A histidine on a strand of the target, a KTSC domain-containing protein from Chloroflexota, sits at the heart of this site. The binder, an antibody Fv, pairs with its backbone and packs against it.

Target: MDDISTHTLAESDSYAIWTTVEDDGETIYHFELGSVTLHFFKEEWDELTGLIQAAANGGGSSKKRR

Starting binder: VH: EVQLVESGGGLVQPGRSLRLSCTASGFTFSNAFMSWVRQAPGKGLEWVAEIKNKANNYHTEYAESVKGRFTISRDDSKSIVYLQMNSLRTEDTALYYCTRDHNSIFMKELLQTSHFDVWGKGTTVTVSS VL: DIQMTQSPSSVSASVGDRVTITCRASQSIDKKLNWYQQKPGKAPKLLITAASYVQSGVPSRFSGSGSGTDFTLTISSLQPEDFASYFCQQADSYPATFGGGTKVEME

Backbone model:
């Protein structure tokens, strides 16, 4: 590969999520939030997305009030 | 396409004033931090001023060489950043670039850093008698 | 202010050569170091941020390393489009400061 390529996972009017793959095969997840971008390796990304999913399900369907 | 276009440069006498404009497109300007960086003929790069976004109260920073003489400002409704340059000196002669300041936070290392990720083509200011 | 000392100031090289450019900060800046390329008559282009993170669209022959005060930009196999000036810039503290530049030219 001659250059670093990107793959968009999701985007909205304000935010974008996209990935790159480093030379060693490791995926970096990029979460662009306006003036800042957060960069996660897979482990940190999986933890974040798991927490977000749990919160969204708890807020919508948990017997605990959210 | 992300784009920055500067204008307002020209030839002026020392002690006079000039206002530069930078029009932004292709990104949400109101969220961005913006800077001016200048380059004297045949010389390196010198950061001049920065303005943050509304969430950061439009906070500004200046290089010591221009503090008190230059004012950076922005109009988010028009997607324009300005540089008001008063009391111009011959050493202010340079090509003035508008830049976007972007922050990266690498979550594994907890490293926060910034960079100038978008540059305009620049506008030339010449201060000469 | 943090002084950035860049060396060499120029290098003559041929297509295919490995080119190494160094940048030294007057105090520790962690990994808060950026590299830019500037071709004659053009604006600078961001290549690398955080010492080693190569930007999208930048050829893989460009790499960066270092932490603290000593940093290196490497072009593993110089191409004709790489003849340009290169600048480092620290992002640790105001004012943002740049190295003096390195001109890579054909010999």

Every structure and outcome here reflects a computed view of the interface, and none comes from an experiment. Numbering is sequential along each chain; binder residues are marked VH or VL, and unmarked residues are the target's.

At the start, VH CDR-H3 runs alongside the target from Ser35 to that histidine, His39, joined by backbone hydrogen bonds. VL contacts Asp2, Ile4 and Ile28. Each mutant is made from the current lead, initially the starting binder, and compared with it.

Does the VH F106Y mutant bind more tightly than the current lead?

Result: Yes, tighter binding is predicted, and the edit is kept. Both rings pack against His39 from CDR-H3. Tyrosine adds a hydroxyl, but no new contact explains the gain.

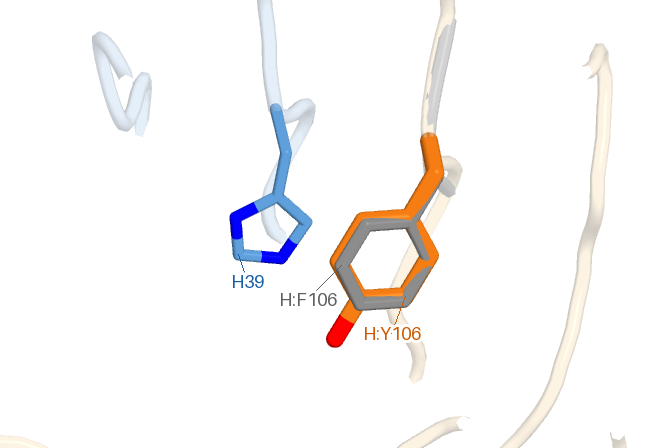
VH F106Y beside His39, with the old side chain gray, the new one orange and target residues blue. In every panel, a dashed line is a polar contact in that particular model; the text goes by what most predictions agree on, which may be fewer bonds.

Is it true that VH N53D would leave binding unaffected?

Result: Yes, predicted binding is essentially unaffected, so the lead stands. This CDR-H2 asparagine only grazes Ser35, and aspartate makes no lasting contact, suggesting there is little to lose.

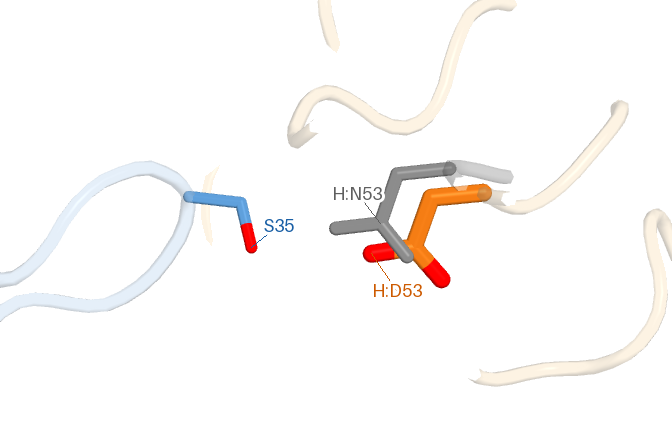
VH N53D with target Ser35.

Might the VH Y106N mutant bind more poorly?

Result: Yes, poorer binding is expected, and tyrosine stays. Its ring rests against His39, whereas the smaller, polar asparagine cannot be placed reliably. The position seems to prefer a broad aromatic surface.

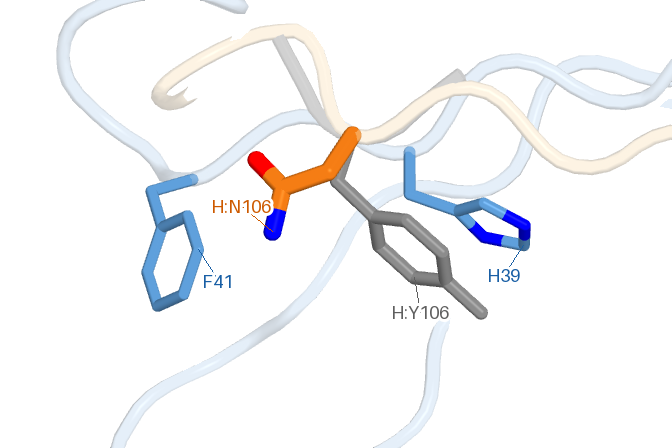
VH Y106N with target His39 and Phe41.

What happens to binding if we go with VH K108R?

Result: Predicted binding improves, and this mutant becomes the lead. The CDR-H3 lysine lies against Phe41 and Glu44. Arginine keeps the Phe41 contact and forms salt bridges with Glu26 and Glu43. Both side chains are positive, so arginine's broad guanidinium group probably reaches these acids more readily.

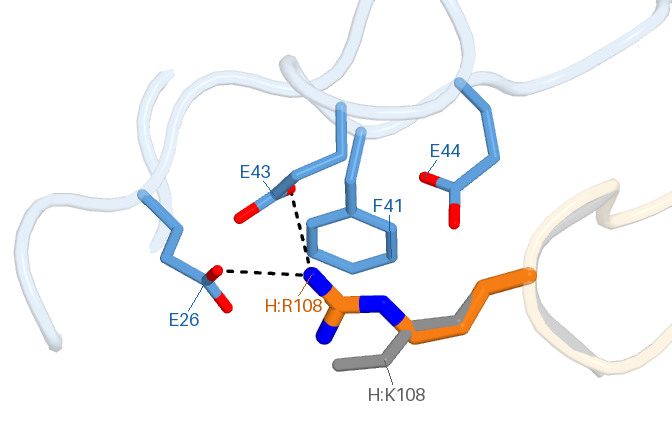
VH K108R with target Glu26, Phe41, Glu43 and Glu44.

Does the VH N31T mutant bind more tightly than the current lead?

Result: No, modelled binding is essentially unchanged, and the edit is dropped. In CDR-H1, asparagine packs against Gly34, while threonine only brushes Gly34 and Ser35. VH Arg108 also loses its Glu43 salt bridge, at no apparent cost.

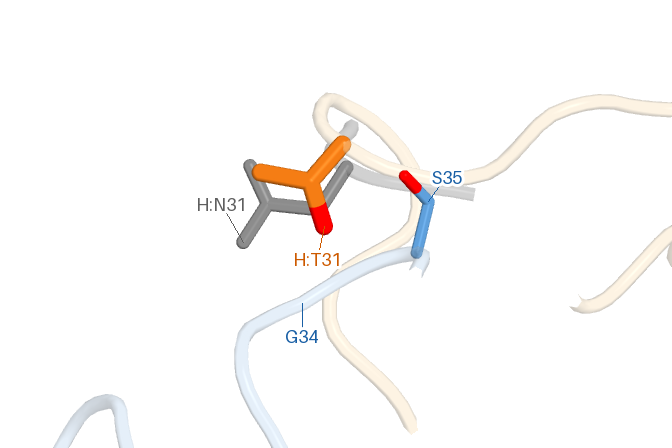
VH N31T with target Gly34 and Ser35.

Is it true that VL S56I would leave binding unaffected?

Result: Yes, about the same binding is predicted, so serine stays. This CDR-L2 residue skims Ile4, Thr6 and Thr20. Isoleucine packs against Thr6 and Trp18, but VL Gly57 and VL Val58 lose their backbone hydrogen bonds to Ile4. The gain and loss may cancel.

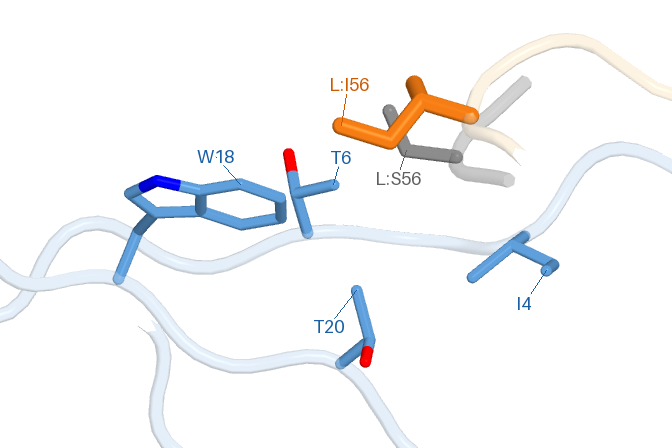
VL S56I with target Ile4, Thr6, Trp18 and Thr20.

Might the VH D101N mutant bind more poorly?

Result: No, it is expected to bind better, and it becomes the lead. Neither residue at this CDR-H3 position touches the target steadily, and VH Arg108 loses its Glu43 salt bridge, so contacts do not explain the gain. Removing a negative charge may help against this acidic target.

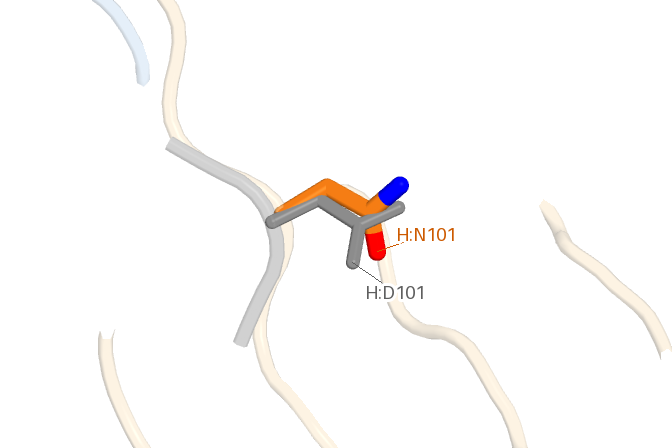
VH D101N, with no target residue near enough to draw.

What happens to binding if we go with VH M107F?

Result: Predicted binding gets weaker, and the edit is set aside. In the current lead, this CDR-H3 methionine packs against His39, Phe40 and Glu44. Phenylalanine keeps the backbone hydrogen bond with His39 but packs against Leu38, Phe40 and Glu44. Its rigid ring may fit the space less comfortably.

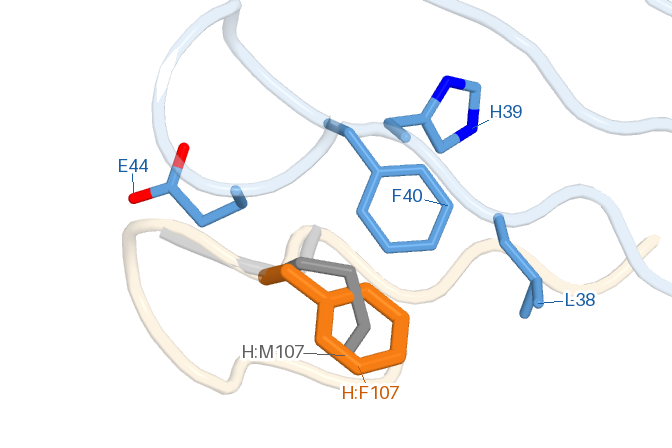
VH M107F with target Leu38, His39, Phe40 and Glu44.

Does the VH R108K mutant bind more tightly than the current lead?

Result: No, computed binding is weaker, so arginine remains. Lysine touches Phe41 and Glu44 but gives up the salt bridge with Glu26. This reversal supports the idea that positive charge alone is not enough here.

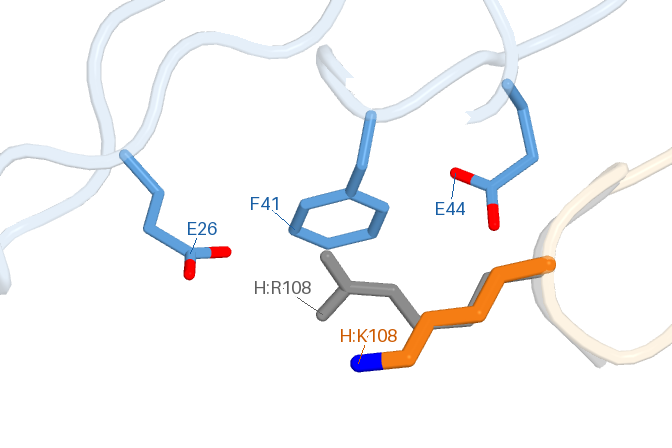
VH R108K with target Glu26, Phe41 and Glu44.

Is it true that VH M107I would leave binding unaffected?

Result: No, binding is predicted to rise, and the edit is carried forward. Like methionine, isoleucine bonds to the His39 backbone and packs against His39, Phe40 and Glu44. Next door, VH Arg108 trades its Glu26 salt bridge for bridges to Glu43 and Glu44, and also packs against Glu44. A beta-branched residue favors an extended backbone, which may position that arginine better.

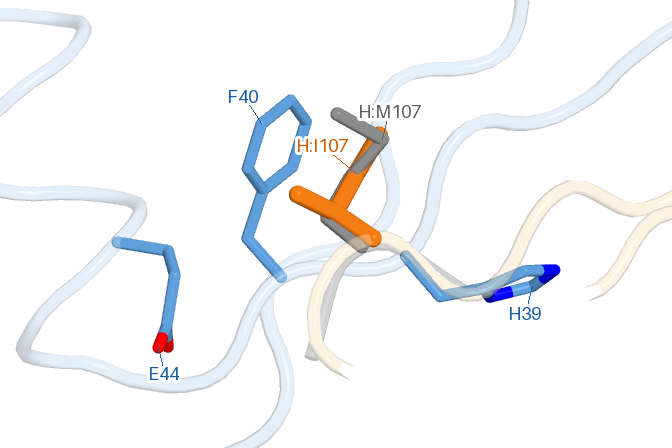
VH M107I with target His39, Phe40 and Glu44.

Might the VH S104H mutant bind more poorly?

Result: Yes, poorer binding is expected, and the lead is unchanged. This CDR-H3 serine hydrogen-bonds to His39. Histidine does too, and adds packing against it, so the contacts leave the loss unexplained. A small side chain may simply be easier to accommodate.

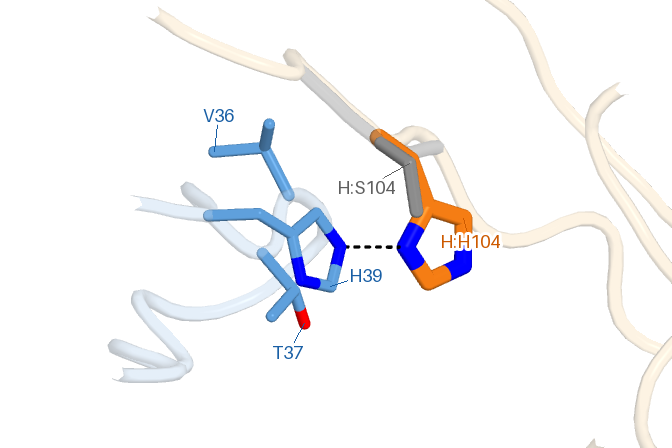
VH S104H with target Val36, Thr37 and His39.

What happens to binding if we go with VH H102V?

Result: Predicted binding gets far weaker, so histidine stays. From CDR-H3, it hydrogen-bonds to Thr37 and the Ser35 backbone while packing against Ser35 and Val36. Valine's short, nonpolar side chain cannot make those bonds and scarcely reaches Ser35 and Thr37, which probably accounts for the large loss.

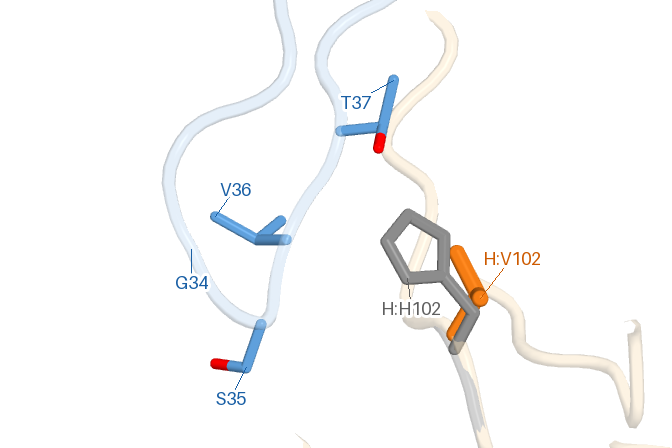
VH H102V with target Gly34, Ser35, Val36 and Thr37.

Does the VH I105H mutant bind more tightly than the current lead?

Result: No, modelled binding is far weaker, and isoleucine is retained. Either residue at this CDR-H3 position packs against Val36 and Leu38 and pairs with the backbone of Thr37 and His39. With the partners unchanged, the likely problem is a polar ring lying against hydrophobic side chains.

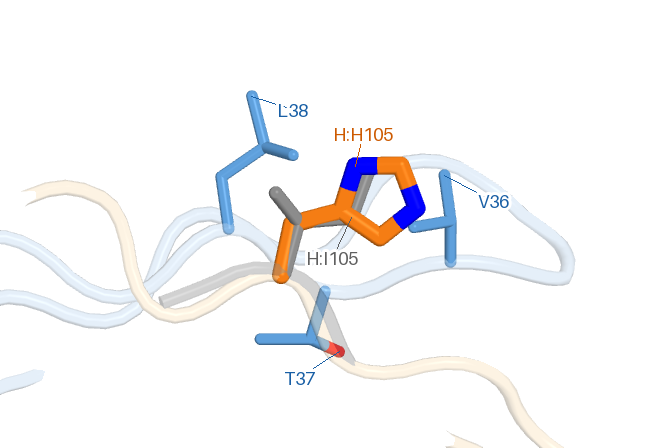
VH I105H with target Val36, Thr37 and Leu38.

Is it true that VH F33E would leave binding unaffected?

Result: Yes, essentially no change is predicted, and the edit is not kept. In the current lead, this CDR-H1 phenylalanine has only a glancing contact with Ser35, and glutamate makes no steady one. The position appears peripheral enough to tolerate a charge.

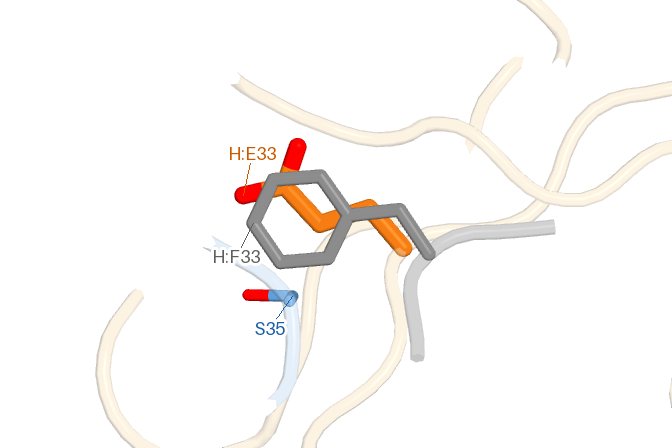
VH F33E with target Ser35.

Might the VH N103D mutant bind more poorly?

Result: No, similar binding is expected, and the lead stands. At this CDR-H3 position, both residues pack against Val36 and bond backbone to backbone with Ser35 and Thr37. Those bonds do not use the side chain, which may explain the tolerance.

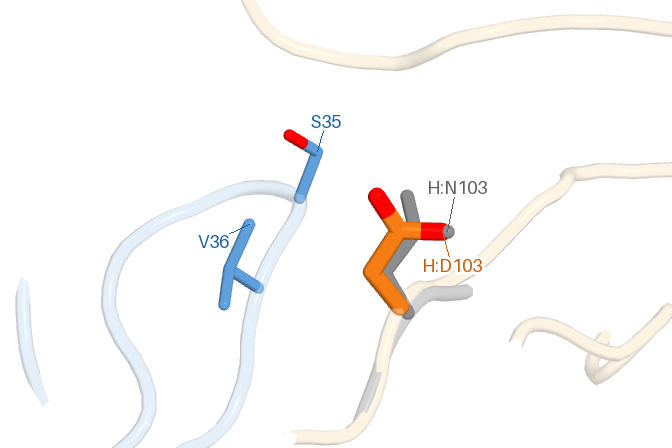
VH N103D with target Ser35 and Val36.

The best design overall is VH D101N+F106Y+M107I+K108R, with VL unchanged. It is predicted to bind far better than the start, and its interface is modelled with confidence.

Final binder: VH: EVQLVESGGGLVQPGRSLRLSCTASGFTFSNAFMSWVRQAPGKGLEWVAEIKNKANNYHTEYAESVKGRFTISRDDSKSIVYLQMNSLRTEDTALYYCTRNHNSIYIRELLQTSHFDVWGKGTTVTVSS VL: DIQMTQSPSSVSASVGDRVTITCRASQSIDKKLNWYQQKPGKAPKLLITAASYVQSGVPSRFSGSGSGTDFTLTISSLQPEDFASYFCQQADSYPATFGGGTKVEME

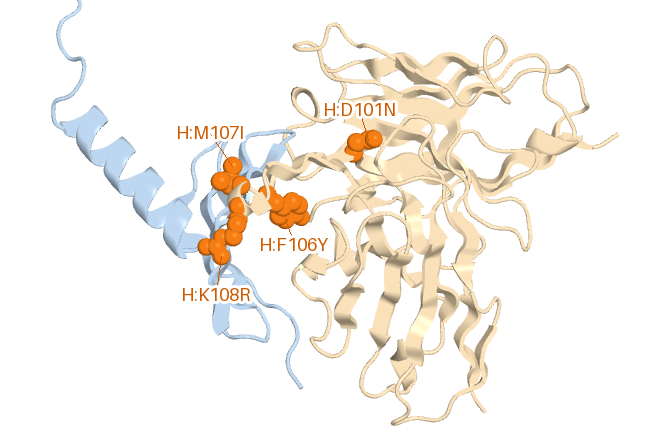
The final complex, with the target pale blue, the binder pale orange and the side chains that differ from the start as orange spheres.

Against this target, the predictions favor a CDR-H3 that pairs with the backbone from Ser35 to His39. The most sensitive positions tested are VH His102, which hydrogen-bonds to Ser35 and Thr37, and VH Ile105, which offers a hydrophobic surface to Val36 and Leu38. Around His39, the preference is for small, polar VH Ser104, aromatic VH Tyr106 and branched VH Ile107. Arginine is favored at VH 108, facing the glutamates, and neutral asparagine over aspartate at VH 101. VL adds packing against Ile4 and Ile28 and backbone bonds to Asp2 and Ile4.

The predictions argue against valine at VH 102, histidine at VH 104 or 105, asparagine at VH 106, phenylalanine at VH 107 and lysine at VH 108. The edits tried at VH 31, 33, 53 and 103 and at VL 56 make little predicted difference.